# Reshaping a nanobody's interface with a DUF6894 protein

The target is a DUF6894 domain-containing protein from Bradyrhizobium, possibly a single domain of it: MPLYFFRIRNGRYSGCADQASEFADRDLAWKEMTNVCADMAAGIARKLQENSEWNMELLDEAKEPVFRIRITSETFE

The starting binder is a nanobody of 115 residues: QLQLVESGGGLVQAGGSMRLSCAASRNIRNYEMGWHRQAPGKQRELVAKIFFLATSYADSVKGRFTISRDNTKNTVYLQMNSLKVEDTAVYYCAALDLLDGKEYWGQGTQVTVSS

Backbone model:
Amino acid sequence: MPLYFFRIRNGRYSGCADQASEFADRDLAWKEMTNVCADMAAGIARKLQENSEWNMELLDEAKEPVFRIRITSETFE
Amino acid sequence: QLQLVESGGGLVQAGGSMRLSCAASRNIRNYEMGWHRQAPGKQRELVAKIFFLATSYADSVKGRFTISRDNTKNTVYLQMNSLKVEDTAVYYCAALDLLDGKEYWGQGTQVTVSS
Repeated sequence: MPLYFFRIRNGRYSGCADQASEFADRDLAWKEMTNVCADMAAGIARKLQENSEWNMELLDEAKEPVFRIRITSETFE
Repeated sequence: QLQLVESGGGLVQAGGSMRLSCAASRNIRNYEMGWHRQAPGKQRELVAKIFFLATSYADSVKGRFTISRDNTKNTVYLQMNSLKVEDTAVYYCAALDLLDGKEYWGQGTQVTVSS
């Protein structure tokens, strides 16, 4: 089965689970990633600063991103 | 501030099993949780860690130890099977806040494996 790695990062720190997860296919991997993002949503919203971003990524075995959820805040003049 | 309290340690014969628990003072969903151990005269080493579905183990414990979590009880477990004398150490629960990078540690629980 394909192996994937979770990575969470923003401009100040990076949290990476360095162990792989197995998924039968990419649709299941995407579905699980969105569930994880939903579980973290309130914490992300509470800590998101102006003009910043928060990234959750699923990486393949080569550590290349296959999915990314990015939450950003922008201020306009 | 997150507080972590380990329990379940003690004396066990080689080949036996033991389950450690780590109770957190609040919701642990945003944390990468882990177990570390420190044997006398040695440096602390990572044993296992868990983030949602992803787990990681030190080579020395693979196949024998299992980390798991119960988010409804804010608790992390380490199931230790086929224990060896070399597993004797103080076991520490650790949490890494993935949102701000802060680390939290418990006080440790002693595990002693006798021959």

The site combines a helical face of the target, running from E32 to K47, with neighboring strands and loops. The binder's CDR2 loop begins against target I8, D18, Q19, F23 and the helix, while CDR3 reaches the area around target K47. Numbering is sequential along each chain and follows no antibody scheme.

All structures and binding effects described here are computed, not measured. Each candidate is built on the best design so far and compared with it.

## 1. F52R, L98Y and G101F

Binder F52, in CDR2, rests on target V36, D39 and M40. In CDR3, L98 grazes target I8, Y13 and G15, and G101 scarcely reaches Y13. The predicted effect of the three replacements is improved target engagement, and all are carried forward.

R52 forms salt bridges with target E32 and D39. Y98 packs against target I8 and makes a backbone hydrogen bond to W54, while F101 covers target I8, R9, N10 and G15. Charge pairing and added aromatic surface may both help, but their shares cannot be separated.

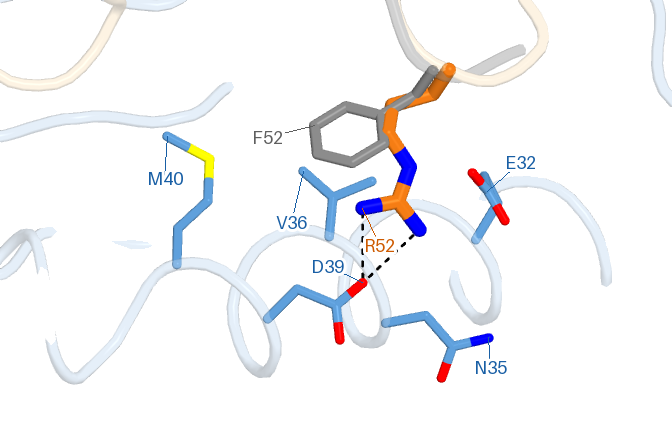
F52R near target E32, V36 and D39, with the old side chain gray, the new one orange and target residues blue. These views use one predicted model apiece and draw its polar contacts as dashes; the text follows the consensus of the predictions, so the two can differ.

## 2. F51I, Y98R and D100Y

Binder F51, in CDR2, touches target I8, V36 and Q19. Y98 also meets target I8, and D100 pairs with target K47. The modelled consequence is that binding worsens greatly, so the candidate is dropped.

No reliable bound arrangement emerges. Losing two rings and a salt bridge together is a plausible cause.

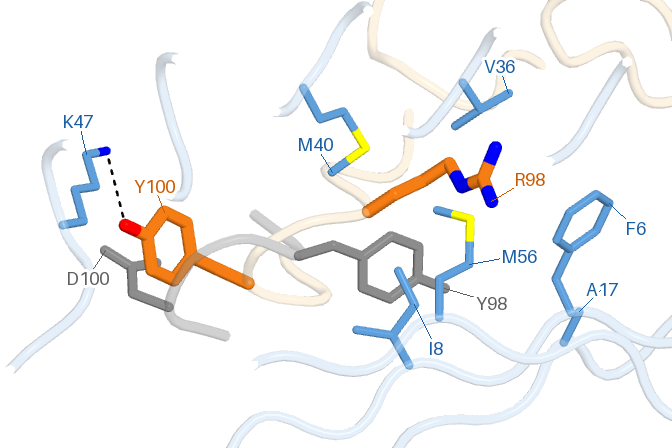
Y98R and D100Y with target I8, M40 and K47.

## 3. L96A and F101M

In CDR3, L96 has no consistent target contact, whereas F101 lies over the patch around target I8. Weaker binding is computed for this pair, and neither replacement is kept.

The binder's placement is uncertain. Flexible methionine may substitute poorly for a flat ring, though L96A could also contribute.

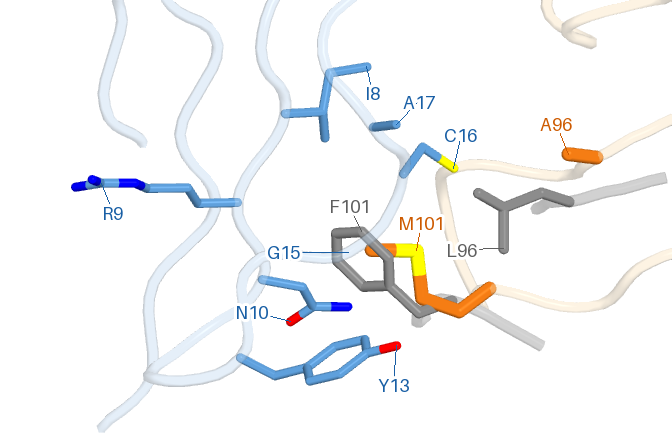
F101M and L96A with target I8, R9, N10 and G15.

## 4. L96F

Binder L96, which lacks a steady partner on the target, becomes a larger aromatic residue. When L96F is applied, predicted binding should stay about the same. Leucine remains.

F96 finds no steady partner either, which may explain the tolerance. Elsewhere, binder T55 and S56 gain contacts with target A20 and Q19 without evident benefit.

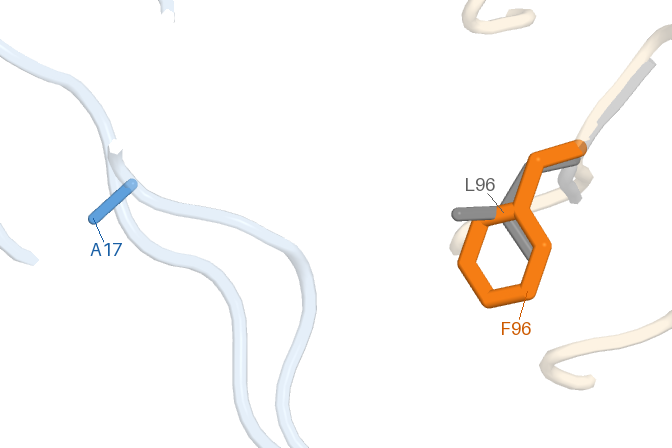
L96F beside target A17.

## 5. R52G

Binder R52 bridges target E32 and D39 and leans on V36. The predicted effect of R52G is reduced engagement, so arginine stays.

Glycine hardly reaches the helix. Both salt bridges disappear, as does one between binder R29 and target D39. Binder F51 and L53 gain contacts, but these apparently cannot replace a substantial side chain facing the helix.

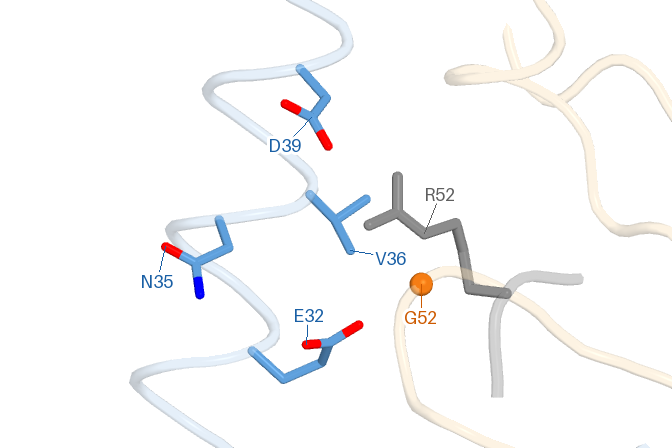
R52G with target E32, N35, V36 and D39.

## 6. F101K

The ring of binder F101, lying across target I8, R9, N10 and G15, gives way to a charged chain. In the model, binding worsens as a consequence, and F101 is retained.

The complex is too uncertain to assign new contacts. Because this replacement comes alone, it suggests that the patch prefers a broad nonpolar surface to lysine.

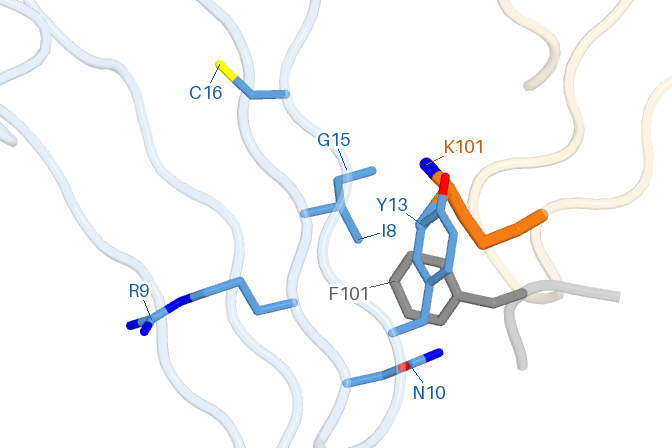
F101K with target I8, R9, N10 and Y13.

## 7. L96P

Binder L96, still without a regular target contact, becomes proline. The computation gives weaker binding, and the replacement is discarded.

There is no dependable pose to explain this. Proline restricts the backbone and removes an amide hydrogen, so it may disturb the shape of CDR3.

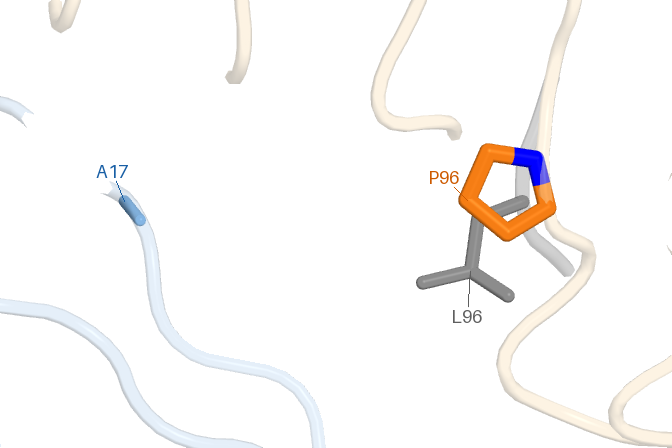
L96P beside target A17.

## 8. R52I, L99V and F101L

Binder R52 pairs with the target's helical acids, L99 nestles among target M40, G43, I44 and K47, and F101 covers the target's I8 patch. With these replacements, contact with the target is expected to weaken. None is kept.

The model cannot place the binder securely. Lost charge pairing and two smaller CDR3 side chains are all possible causes.

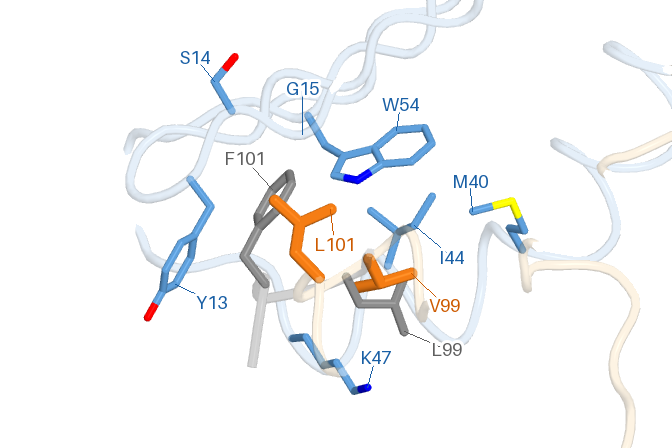
L99V and F101L with target Y13, M40, I44 and K47.

## 9. K49T, R52W and L99F

Binder K49, in CDR2, lies against target Q19, while R52 and L99 hold different stretches of the helix. Predicted engagement is sharply reduced, and the best design so far stands.

No trustworthy complex results. The larger rings might crowd the helix, although no replacement is isolated here.

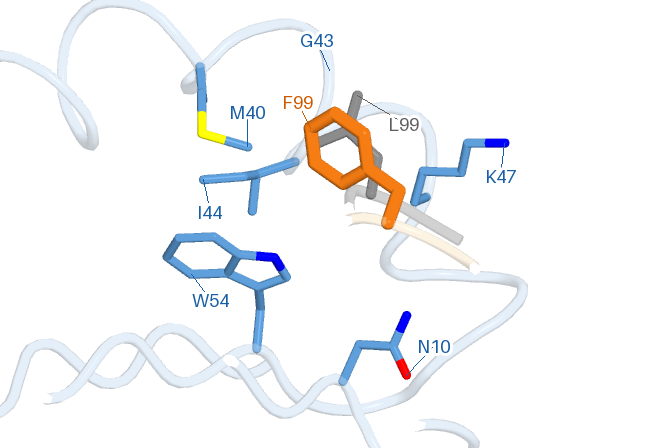
L99F with target M40, G43, I44 and K47.

## 10. D97Q, Y98R and L99R

In CDR3, D97 forms a salt bridge with target K47, Y98 meets target I8 and W54, and L99 sits on the helix. The predicted consequence is far worse binding, so all three are set aside.

The new contacts cannot be read with confidence. Removing an acid and adding two arginines probably suits a largely nonpolar surface beside target K47 poorly.

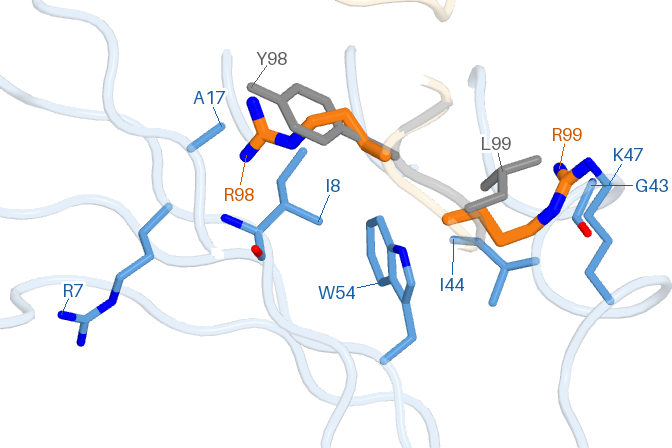
L99R and Y98R, laid onto the earlier design's pose, with target I8, I44, K47 and W54.

## 11. F51H and D100W

Binder F51 packs against nonpolar target I8 and V36, and D100 offsets the charge of target K47. Much weaker binding is computed, and the candidate is dropped.

Its bound geometry is unresolved. Histidine is more polar than phenylalanine, and tryptophan cannot form a salt bridge, so either could be costly.

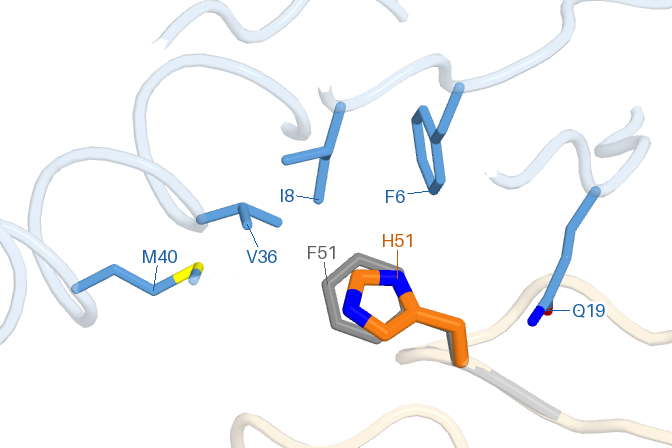
F51H, laid onto the earlier design's pose, with target F6, I8, Q19 and V36.

## 12. K49N and R52I

Binder K49 touches target Q19, and R52 reaches target E32, V36 and D39. Once both are replaced, the interaction is expected to weaken, so the earlier residues stay.

The model settles on no clear arrangement. Shortening two positive side chains near target acids may sacrifice both reach and attraction.

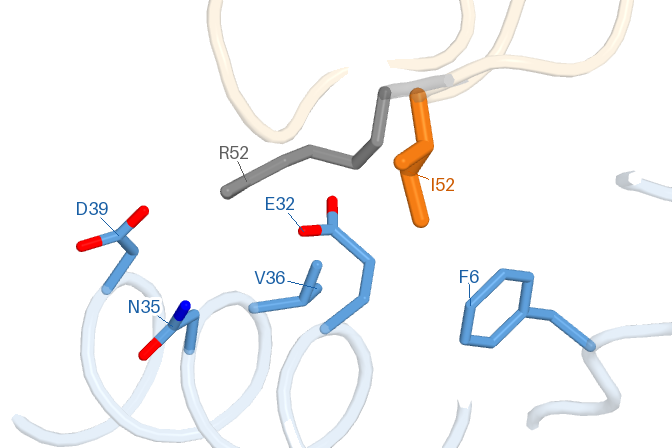
R52I with target E32, V36 and D39.

## 13. K49N, F51H and Y98V

Binder K49 and F51 both contact target Q19, while F51 and Y98 share target I8. The modelled effect is reduced engagement, and nothing is carried forward.

The pose is doubtful, so thinner nonpolar packing around target I8 is only a possible explanation.

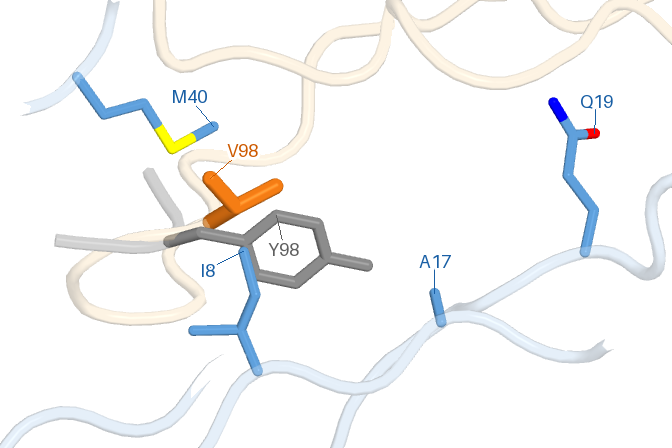
Y98V with target I8, A17, Q19 and M40.

## 14. L53R and A54F

In CDR2, L53 rests on target E32, and the small A54 touches target F6 and Q19. The predicted consequence is that binding improves greatly. This candidate becomes the best design so far.

F54 spreads across target F6, Q19, A20, S21, F23, E32 and L58. R53 packs against target S21, F23 and E32 and hydrogen-bonds to S21 and the E22 backbone. The ring plausibly fills space that alanine leaves empty, but the gain belongs to the pair.

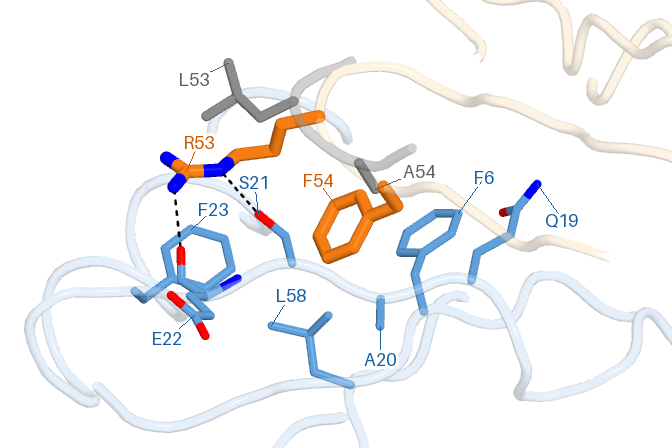
A54F and L53R with target F6, S21, E22, F23 and L58.

## 15. F54M and S56N

Binder F54 occupies the broad patch around target F6 and F23, and S56 contacts target D18 and Q19. Weaker binding is computed, and neither replacement is adopted.

M54 retains only target F6 and S21. N56 keeps a hydrogen bond to the target's D18 backbone but loses its packing. The reduced coverage probably accounts for the decline.

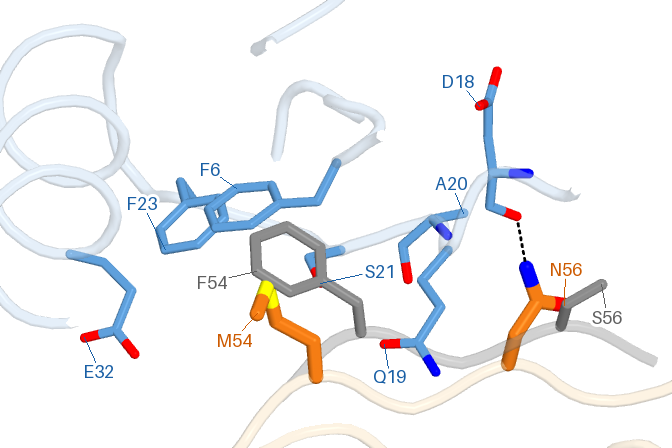
F54M and S56N with target F6, D18, Q19 and S21.

## 16. R53V

Binder R53 hydrogen-bonds to target S21 and E22 and lies against F23 and E32. When R53V is applied, predicted binding should strengthen, and valine is carried forward.

V53 simply packs against target S21 and E32, so the contacts do not explain the gain. A compact, branched side chain may steady the loop or cost less to bury than arginine.

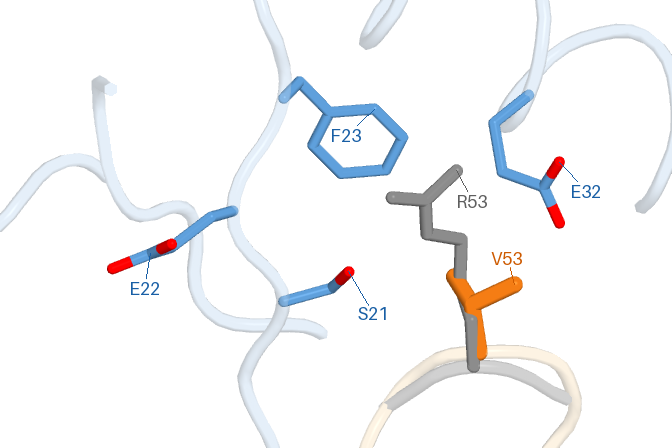
R53V with target S21, E22, F23 and E32.

## 17. I50M and F54L

In CDR2, I50 only brushes target Q19, while F54 spans the patch from target F6 to F23 and L58. Predicted engagement falls relative to the best design so far, which is retained.

M50 remains marginal, and L54 no longer reaches target F23, E32 or L58. As with methionine, a nonaromatic residue at 54 seems to cover too little, though neither is tested alone.

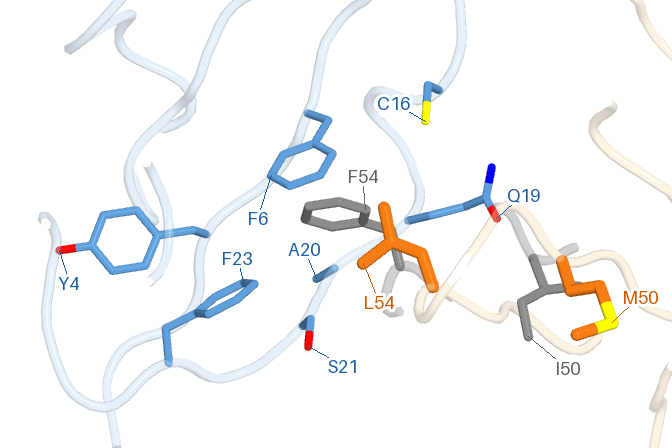
F54L and I50M with target F6, Q19, A20, S21 and F23.

## 18. E32D, R52Y and S56N

The binder's own E32, in CDR1, hydrogen-bonds to target Q19. R52 now contacts target V36 and D39, and S56 lies against target D18 and Q19. In the model, binding holds at about the same level, and the candidate is not adopted.

D32 loses target Q19, while N56 hydrogen-bonds to that residue's backbone. Y52 covers target V36, D39 and M40 and hydrogen-bonds to D39. Gains and losses may cancel, which suggests that a positive charge at 52 is not essential.

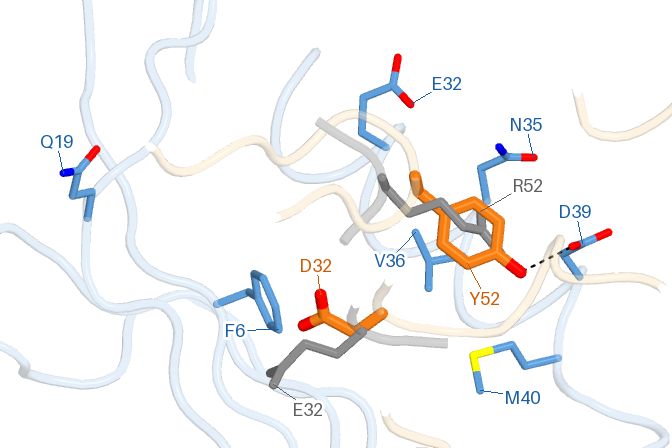
Binder replacements R52Y and E32D with target Q19, V36, D39 and M40.

## What the predictions favor

The best design overall is candidate 16: QLQLVESGGGLVQAGGSMRLSCAASRNIRNYEMGWHRQAPGKQRELVAKIFRVFTSYADSVKGRFTISRDNTKNTVYLQMNSLKVEDTAVYYCAALDYLDFKEYWGQGTQVTVSS

It carries F52R, L53V, A54F, L98Y and G101F. Its predicted binding is far better than that of the start, and its interface is modelled with moderate confidence.

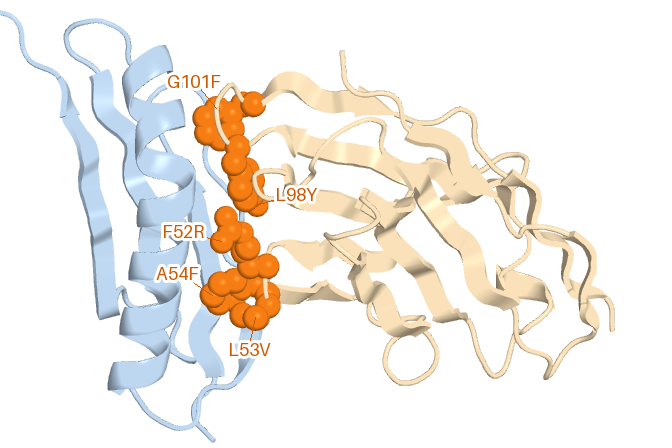
The whole final complex, with the target pale blue, the binder pale orange and side chains that differ from the start as orange spheres.

In CDR2, the predictions favor an aromatic ring at 54 over target F6, F23 and L58, with valine preferred to arginine at 53. Position 52 suits a long side chain that packs against target V36 and offers D39 a polar partner, as arginine and tyrosine do. Binder F51 supplies nonpolar packing, K49 pairs with target D18, and T55 bonds backbone to backbone with target A20.

In CDR3, they favor rings at 98 and 101 around target I8, leucine at 99 against the helix, and an acid at 100 beside target K47. Many of these preferences rest on combined replacements and remain tentative.

The clearest things to avoid are glycine at 52, proline at 96 and lysine at 101, each of which weakens predicted binding on its own. The largest predicted losses come from combinations that replace binder F51 and D100 together, or that include phenylalanine or arginine at 99.